Improving a nanobody against an LprI-like domain protein

The target was a lysozyme inhibitor LprI-like N-terminal domain-containing protein from Rhodobacterales.

Target sequence: MRWIAIVLAVSVWDAPATAQEPVIDHSIVESCQADGSSLSCIGTSAEHCIETGGGSQVAYGYCYGAELDYWDDQLNRVYAEAVDAARAVDASGFVPPIGVESLREMQRAWITYRDARCELVGLSYGGGTGAGPGGTECRMRATAEQVFVLRDLRDRLN

Starting nanobody, numbered sequentially along its chain: QVQLQESGGGLVQPGGSLRLSCTASESIFSLNTMGWYRQISGKERELVARIITFDGETDYSDSVKGRFTITRDNTKNTVYLQMNSLKRGDTAVYYCNAIRRRYSSTSDIWGQGTQVTVSS

All structures and binding outcomes here were predicted by computer, and none was measured in an experiment.

1. The first mutant changed E to Q at position 57, in the binder's CDR2 loop. Predicted binding was far weaker than for the starting design, which remained the reference, meaning the best design so far and the basis of the next mutant. E57 had formed a salt bridge with target R108, whereas the mutant could not be placed reliably on the target. Glutamine has nearly the shape of glutamate but no charge, so the negative charge was probably what mattered.

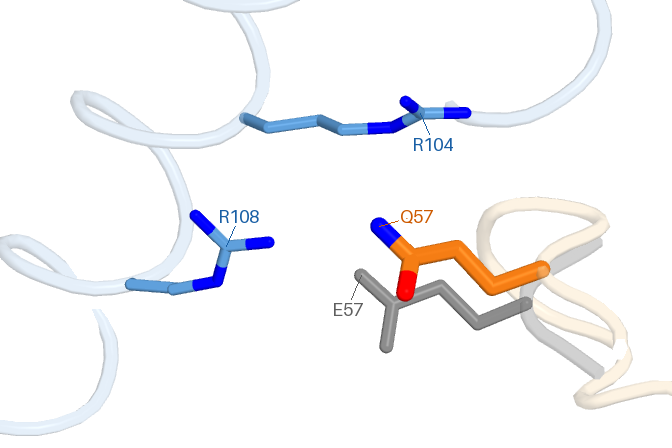
E to Q at position 57 with target R104 and R108, showing the old side chain in gray, the new one in orange and target residues in blue. Only one of the repeated predictions is pictured each time, with dashes for its possible hydrogen bonds; only those that persist from model to model count as bonds in the text.

2. Replacing F with T at position 29 in CDR1 and R with H at position 102 in CDR3 made predicted binding much weaker. In the reference, F29 lay against target N76, R77 and A80, with a backbone hydrogen bond to N76, while R102 rested on target D69 and formed a salt bridge with D73. The mutant had no dependable pose and was dropped. Threonine offers less surface than phenylalanine, and histidine is shorter than arginine and mostly uncharged, so either could have been responsible.

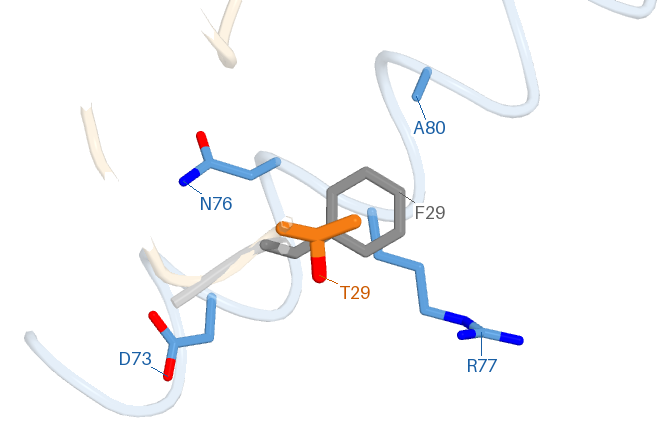
F to T at position 29, laid onto the reference pose, with target D73, N76, R77 and A80.

3. The same positions next received F to Y at position 29 and R to K at position 102. Again predicted binding was far weaker, and the reference stood. Both replacements were conservative, keeping an aromatic ring where the binder had met target N76 and R77 and a positive charge where it had met D73. With the mutant's placement uncertain, contacts could not explain the loss or assign it to either change.

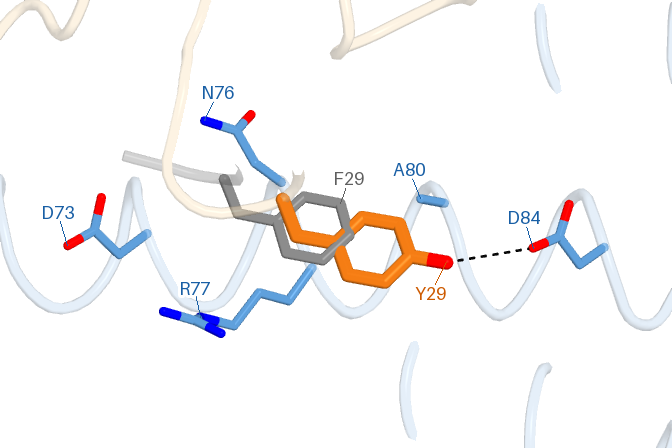
F to Y at position 29, with target D73, N76, R77, A80 and D84.

4. On its own, R to Y at position 102 gave much weaker predicted binding and was not kept. No convincing complex emerged. Arginine had brought a long, positively charged side chain to the target's acidic D69 and D73. Tyrosine supplies bulk but cannot form a salt bridge, which suggested that size alone did not satisfy this patch.

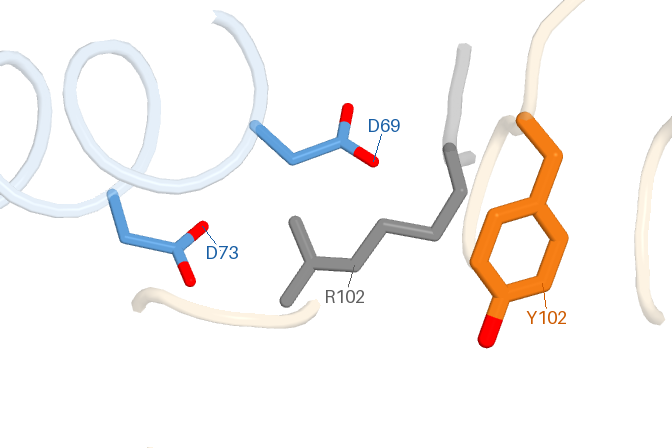
R to Y at position 102, laid onto the reference pose, with target D69 and D73.

5. This mutant combined R to K at position 102 with Y to F at position 103, both in CDR3. Predicted binding became far weaker, leaving the reference in place. Y103 had sat against target G65 and T136, with a backbone hydrogen bond to D69, but the mutant's contacts could not be established. Lysine at 102 had now appeared in two heavy losses, hinting that it could not stand in for arginine's broad guanidinium group, although the missing tyrosine hydroxyl might also have counted.

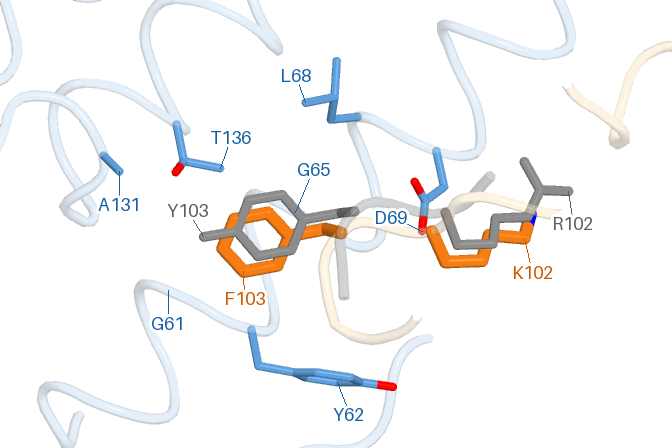
Y to F at position 103 and R to K at position 102, with target G61, Y62, G65, L68, D69, A131 and T136.

6. With Y to N at position 103 as the only replacement, predicted binding was much weaker. The mutant lacked a reliable pose and was discarded. A glycine in a helix, such as target G65, leaves a shallow surface that an aromatic ring can cover. The small, polar asparagine probably could not cover it as tyrosine had.

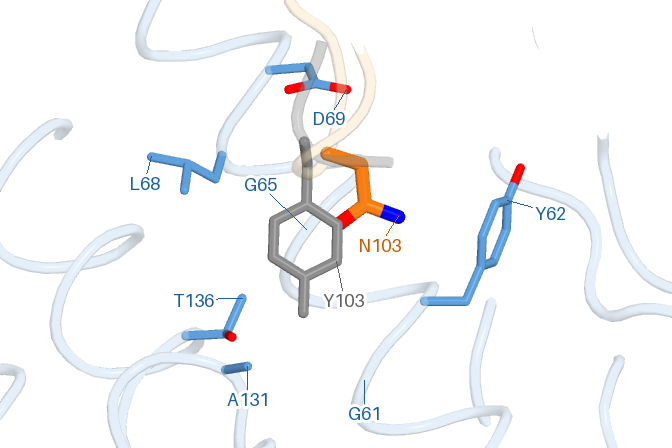
Y to N at position 103, with target G61, Y62, G65, L68, D69, A131 and T136.

7. Changing F to M at position 54, in CDR2, made predicted binding stronger, and this mutant became the reference. F54 had only grazed target N76 and Y79. M54 settled against target L75 and I111 and made a backbone hydrogen bond to Q107. Its binder neighbor D55 gained a backbone hydrogen bond to target Y79 and contact with Q107 and I111. Flexible methionine seemingly fitted this hydrophobic spot more easily than a rigid ring, letting the loop sit closer.

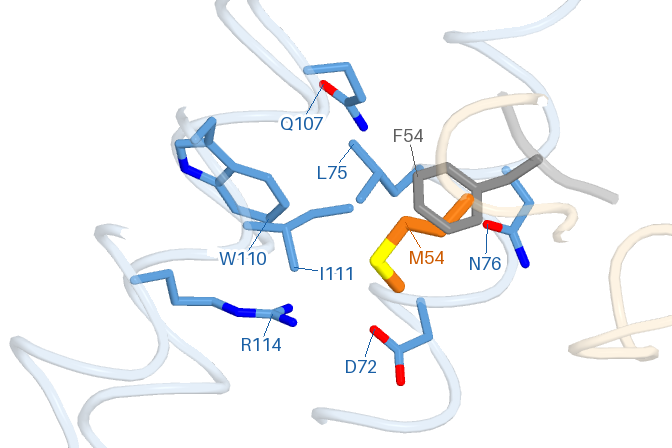
F to M at position 54, with the old binder laid onto the new pose beside target D72, L75, N76, Q107, W110, I111 and R114.

8. The next mutant carried E to D at position 57 and R to N at position 102. Its predicted binding was weaker than that of the new reference, so neither replacement was kept. D57 still lay against target R108 and preserved the salt bridge. N102, however, only brushed target D69, and the salt bridge to D73 was gone. The contacts pointed to position 102 as the likelier cause, though the two changes were not separated.

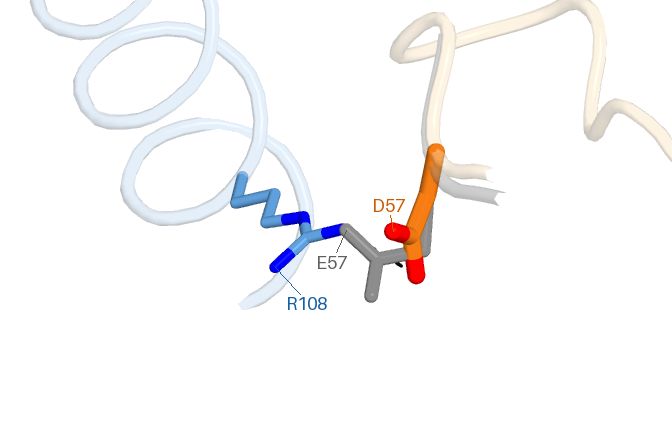
E to D at position 57, with target R108.

9. Together, F to Y at position 29 and T to N at position 53, in CDR2, left predicted binding about the same, and the reference was retained. Y29 kept the backbone hydrogen bond to target N76 and the contacts with N76 and R77, but lost A80. T53 had rested against target N76, whereas N53 only skimmed N76 and Y79. The lost contacts appeared to contribute little, unless the replacements offset each other.

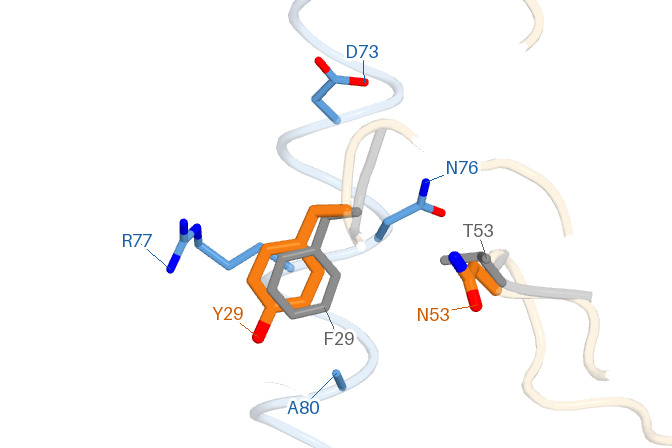
F to Y at position 29 and T to N at position 53, with target D73, N76, R77 and A80.

10. A reversion, M to F at position 54, was paired with S to D at position 107 in CDR3. Predicted binding was far weaker, and the pair was rejected. The mutant could not be positioned with confidence. Losing methionine's fit against target L75 and I111 plausibly contributed. Binder S107 had made no lasting contact with the target, so the contacts did not explain any further cost from the aspartate.

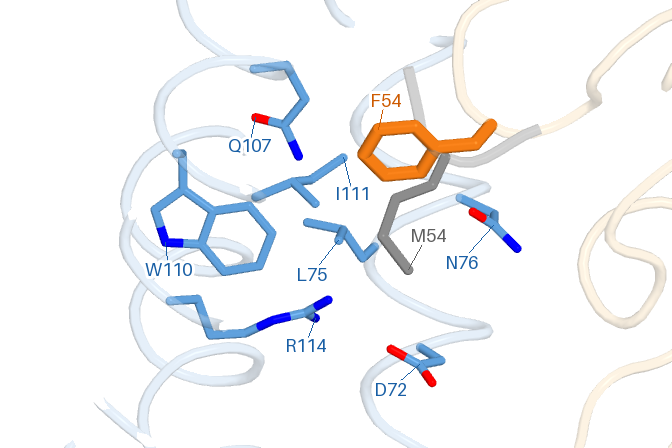
M to F at position 54, with target D72, L75, N76, Q107, W110, I111 and R114.

11. After E to I at position 57 and R to L at position 102, predicted binding was much weaker, and the reference held. No trustworthy pose was found. Each replacement put a hydrocarbon side chain where a charge had been, ruling out the salt bridges to target R108 and D73. Hydrophobic surface was presumably a poor substitute at one or both of these charged sites.

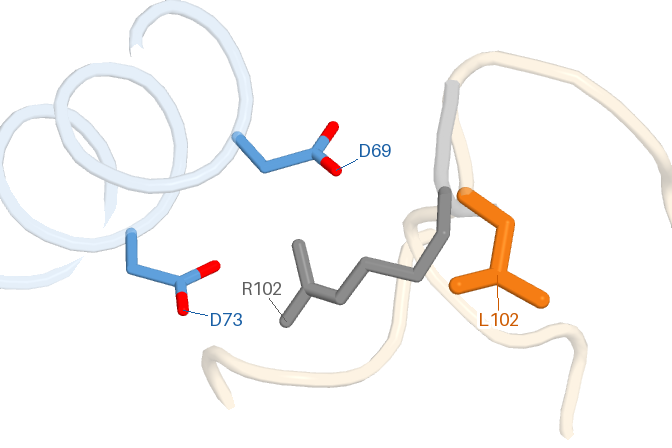
R to L at position 102, laid onto the reference pose, with target D69 and D73.

12. Combining S to H at position 30, in CDR1, with E to Q at position 57 also gave far weaker predicted binding. The mutant had no well-defined placement and was set aside. S30 had made only glancing contact with target D73, whereas E57 had paired with target R108. Glutamine at 57 had already been costly alone and may have sufficed here, so the effect of histidine remained unknown.

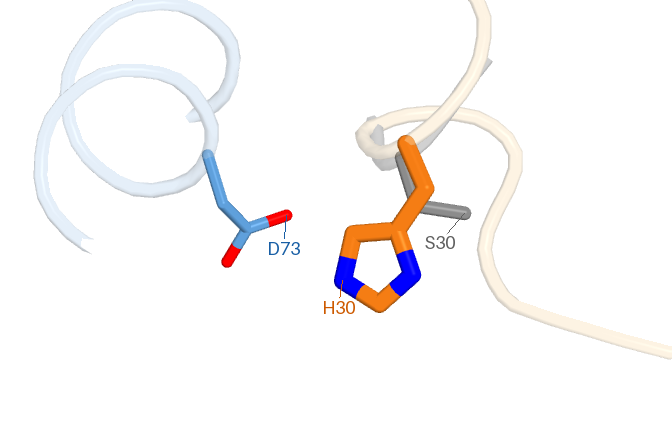
S to H at position 30, with target D73.

13. In CDR3, R to E at position 102 was made alongside Y to D at position 103. Predicted binding came out far weaker, and neither was carried forward. In the reference, R102 met target D69 and D73, and Y103 now spread over target G61, Y62, G65 and T136. The mutant gave no reliable complex. Its new negative charges were probably repelled by the target's aspartates, and the aromatic ring was lost as well.

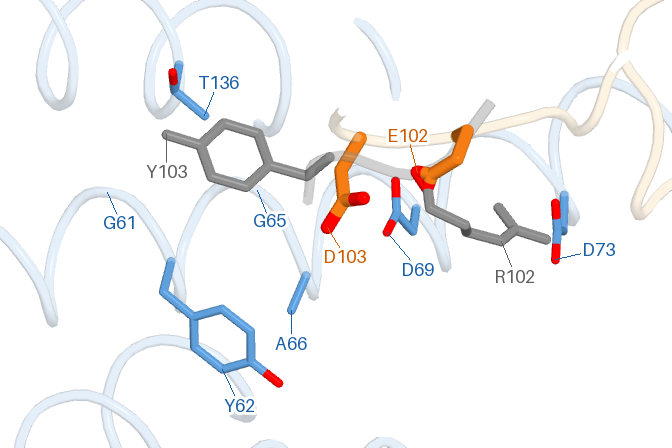
Y to D at position 103 and R to E at position 102, laid onto the reference pose, with target G61, Y62, G65, A66, D69, D73 and T136.

14. A mutant with F to Y at position 29 and Y to R at position 103 showed much weaker predicted binding and was dropped. Its pose was too uncertain to read. Since Y29 had been tolerated in mutant 9, suspicion fell on R103. Despite the nearby target D69, the surface around target G61 and G65 seemed to suit tyrosine's flat ring better than a flexible, positive side chain.

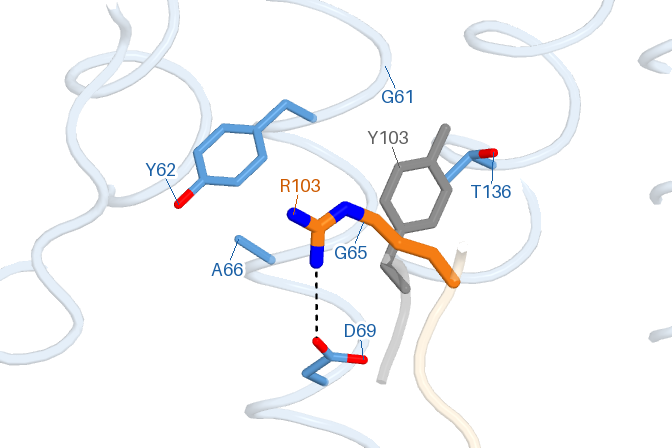
Y to R at position 103, with target G61, Y62, G65, A66, D69 and T136.

15. Pairing T to N at position 53 with M to F at position 54 made predicted binding weaker, so the reference stayed. N53 retained only a light touch on target N76. F54 lay against target Q107, W110 and I111, but lacked methionine's contact with L75 and its backbone hydrogen bond to Q107. Binder D55 also lost contact with target I111. Read alongside mutants 7 and 9, this suggested that phenylalanine could reach the site but seated the loop less well.

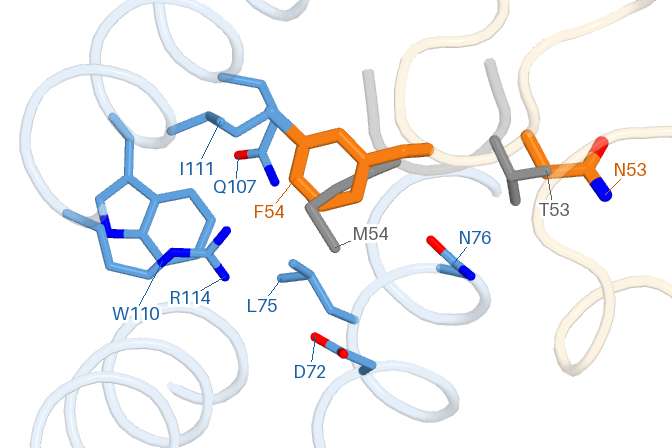
M to F at position 54 and T to N at position 53, with target D72, L75, N76, Q107, W110, I111 and R114.

16. Within CDR2, T to S at position 53 was combined with G to L at position 56. Predicted binding was far stronger, and both replacements joined M54 in a new reference. S53 rested against target N76, as threonine had. G56 had scarcely reached target Y79, whereas L56 pressed against both Y79 and V83, although binder D55 lost contact with target Q107. Leucine covering a hydrophobic patch was the likeliest source of the gain, but neither replacement was tried alone.

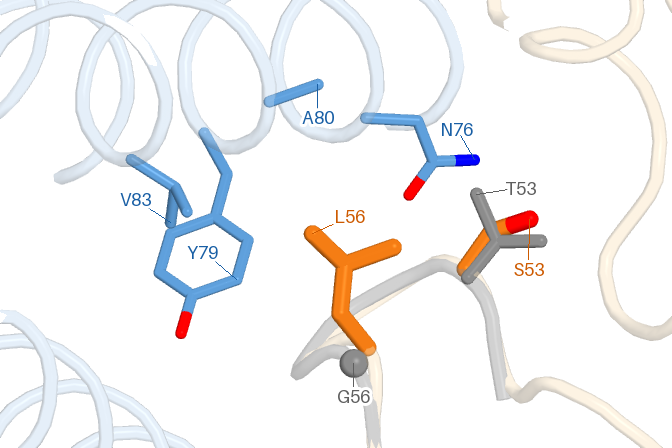
G to L at position 56 and T to S at position 53, with target N76, Y79, A80 and V83.

17. Made by itself, F to Y at position 29 left predicted binding essentially unchanged and was not adopted. As in mutant 9, Y29 kept the backbone hydrogen bond to target N76 and lay against N76 and R77, while giving up A80. Either ring appeared to serve. This also pointed to K102 as the problem in mutant 3, though that mutant was built on an earlier reference.

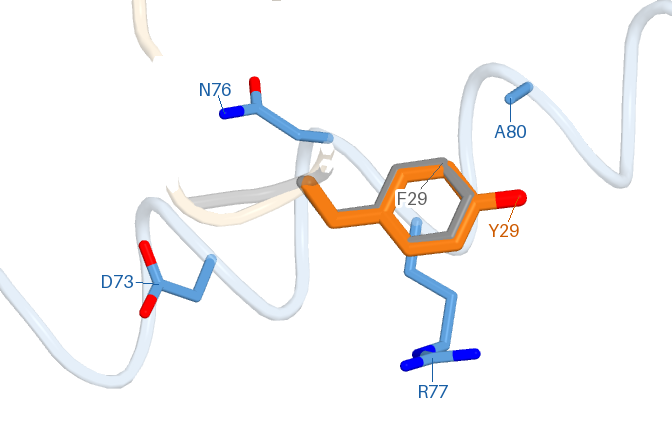
F to Y at position 29, with target D73, N76, R77 and A80.

The best design overall was mutant 16, with far stronger predicted binding than the starting nanobody. It carried T to S at position 53, F to M at position 54 and G to L at position 56, all in CDR2, and its interface was modelled with confidence.

Final sequence: QVQLQESGGGLVQPGGSLRLSCTASESIFSLNTMGWYRQISGKERELVARIISMDLETDYSDSVKGRFTITRDNTKNTVYLQMNSLKRGDTAVYYCNAIRRRYSSTSDIWGQGTQVTVSS

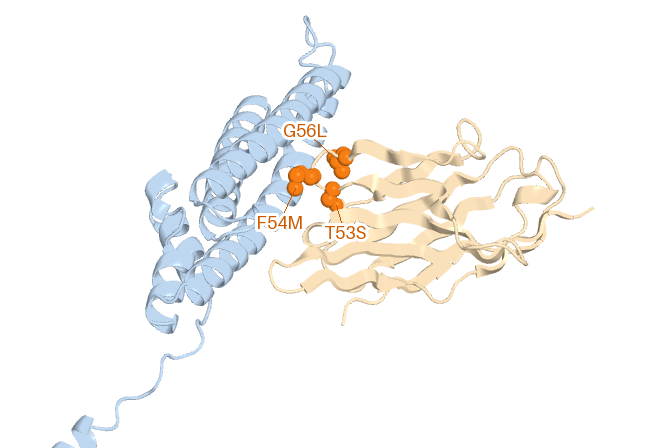
The final complex, with the target in pale blue, the binder in pale orange and side chains that differ from the start as orange spheres.

Against this target, the predictions favored a hydrophobic CDR2 supported by matched charges. Binder position 54 did better with flexible methionine than with phenylalanine, ending against target I111 and R114 with a backbone hydrogen bond to Q107. Leucine at 56, introduced together with serine at 53, covered target Y79 and V83. Between M54 and L56, the unvaried D55 made a backbone hydrogen bond to target Y79 and lay against R108 and I111.

The predictions also favored an acidic side chain at binder position 57, where glutamate bridged to target R104 and R108, arginine at 102 for target D69 and D73, and tyrosine at 103 over target G61, Y62, G65 and T136. Position 29 accepted phenylalanine or tyrosine, and position 53 seemed tolerant of small polar residues. The changes to avoid were neutralizing position 57, restoring phenylalanine at 54, and replacing R102 or Y103. Every mutant altered at either of those CDR3 positions had weaker predicted binding, although the most conservative replacements there were tried only alongside another change.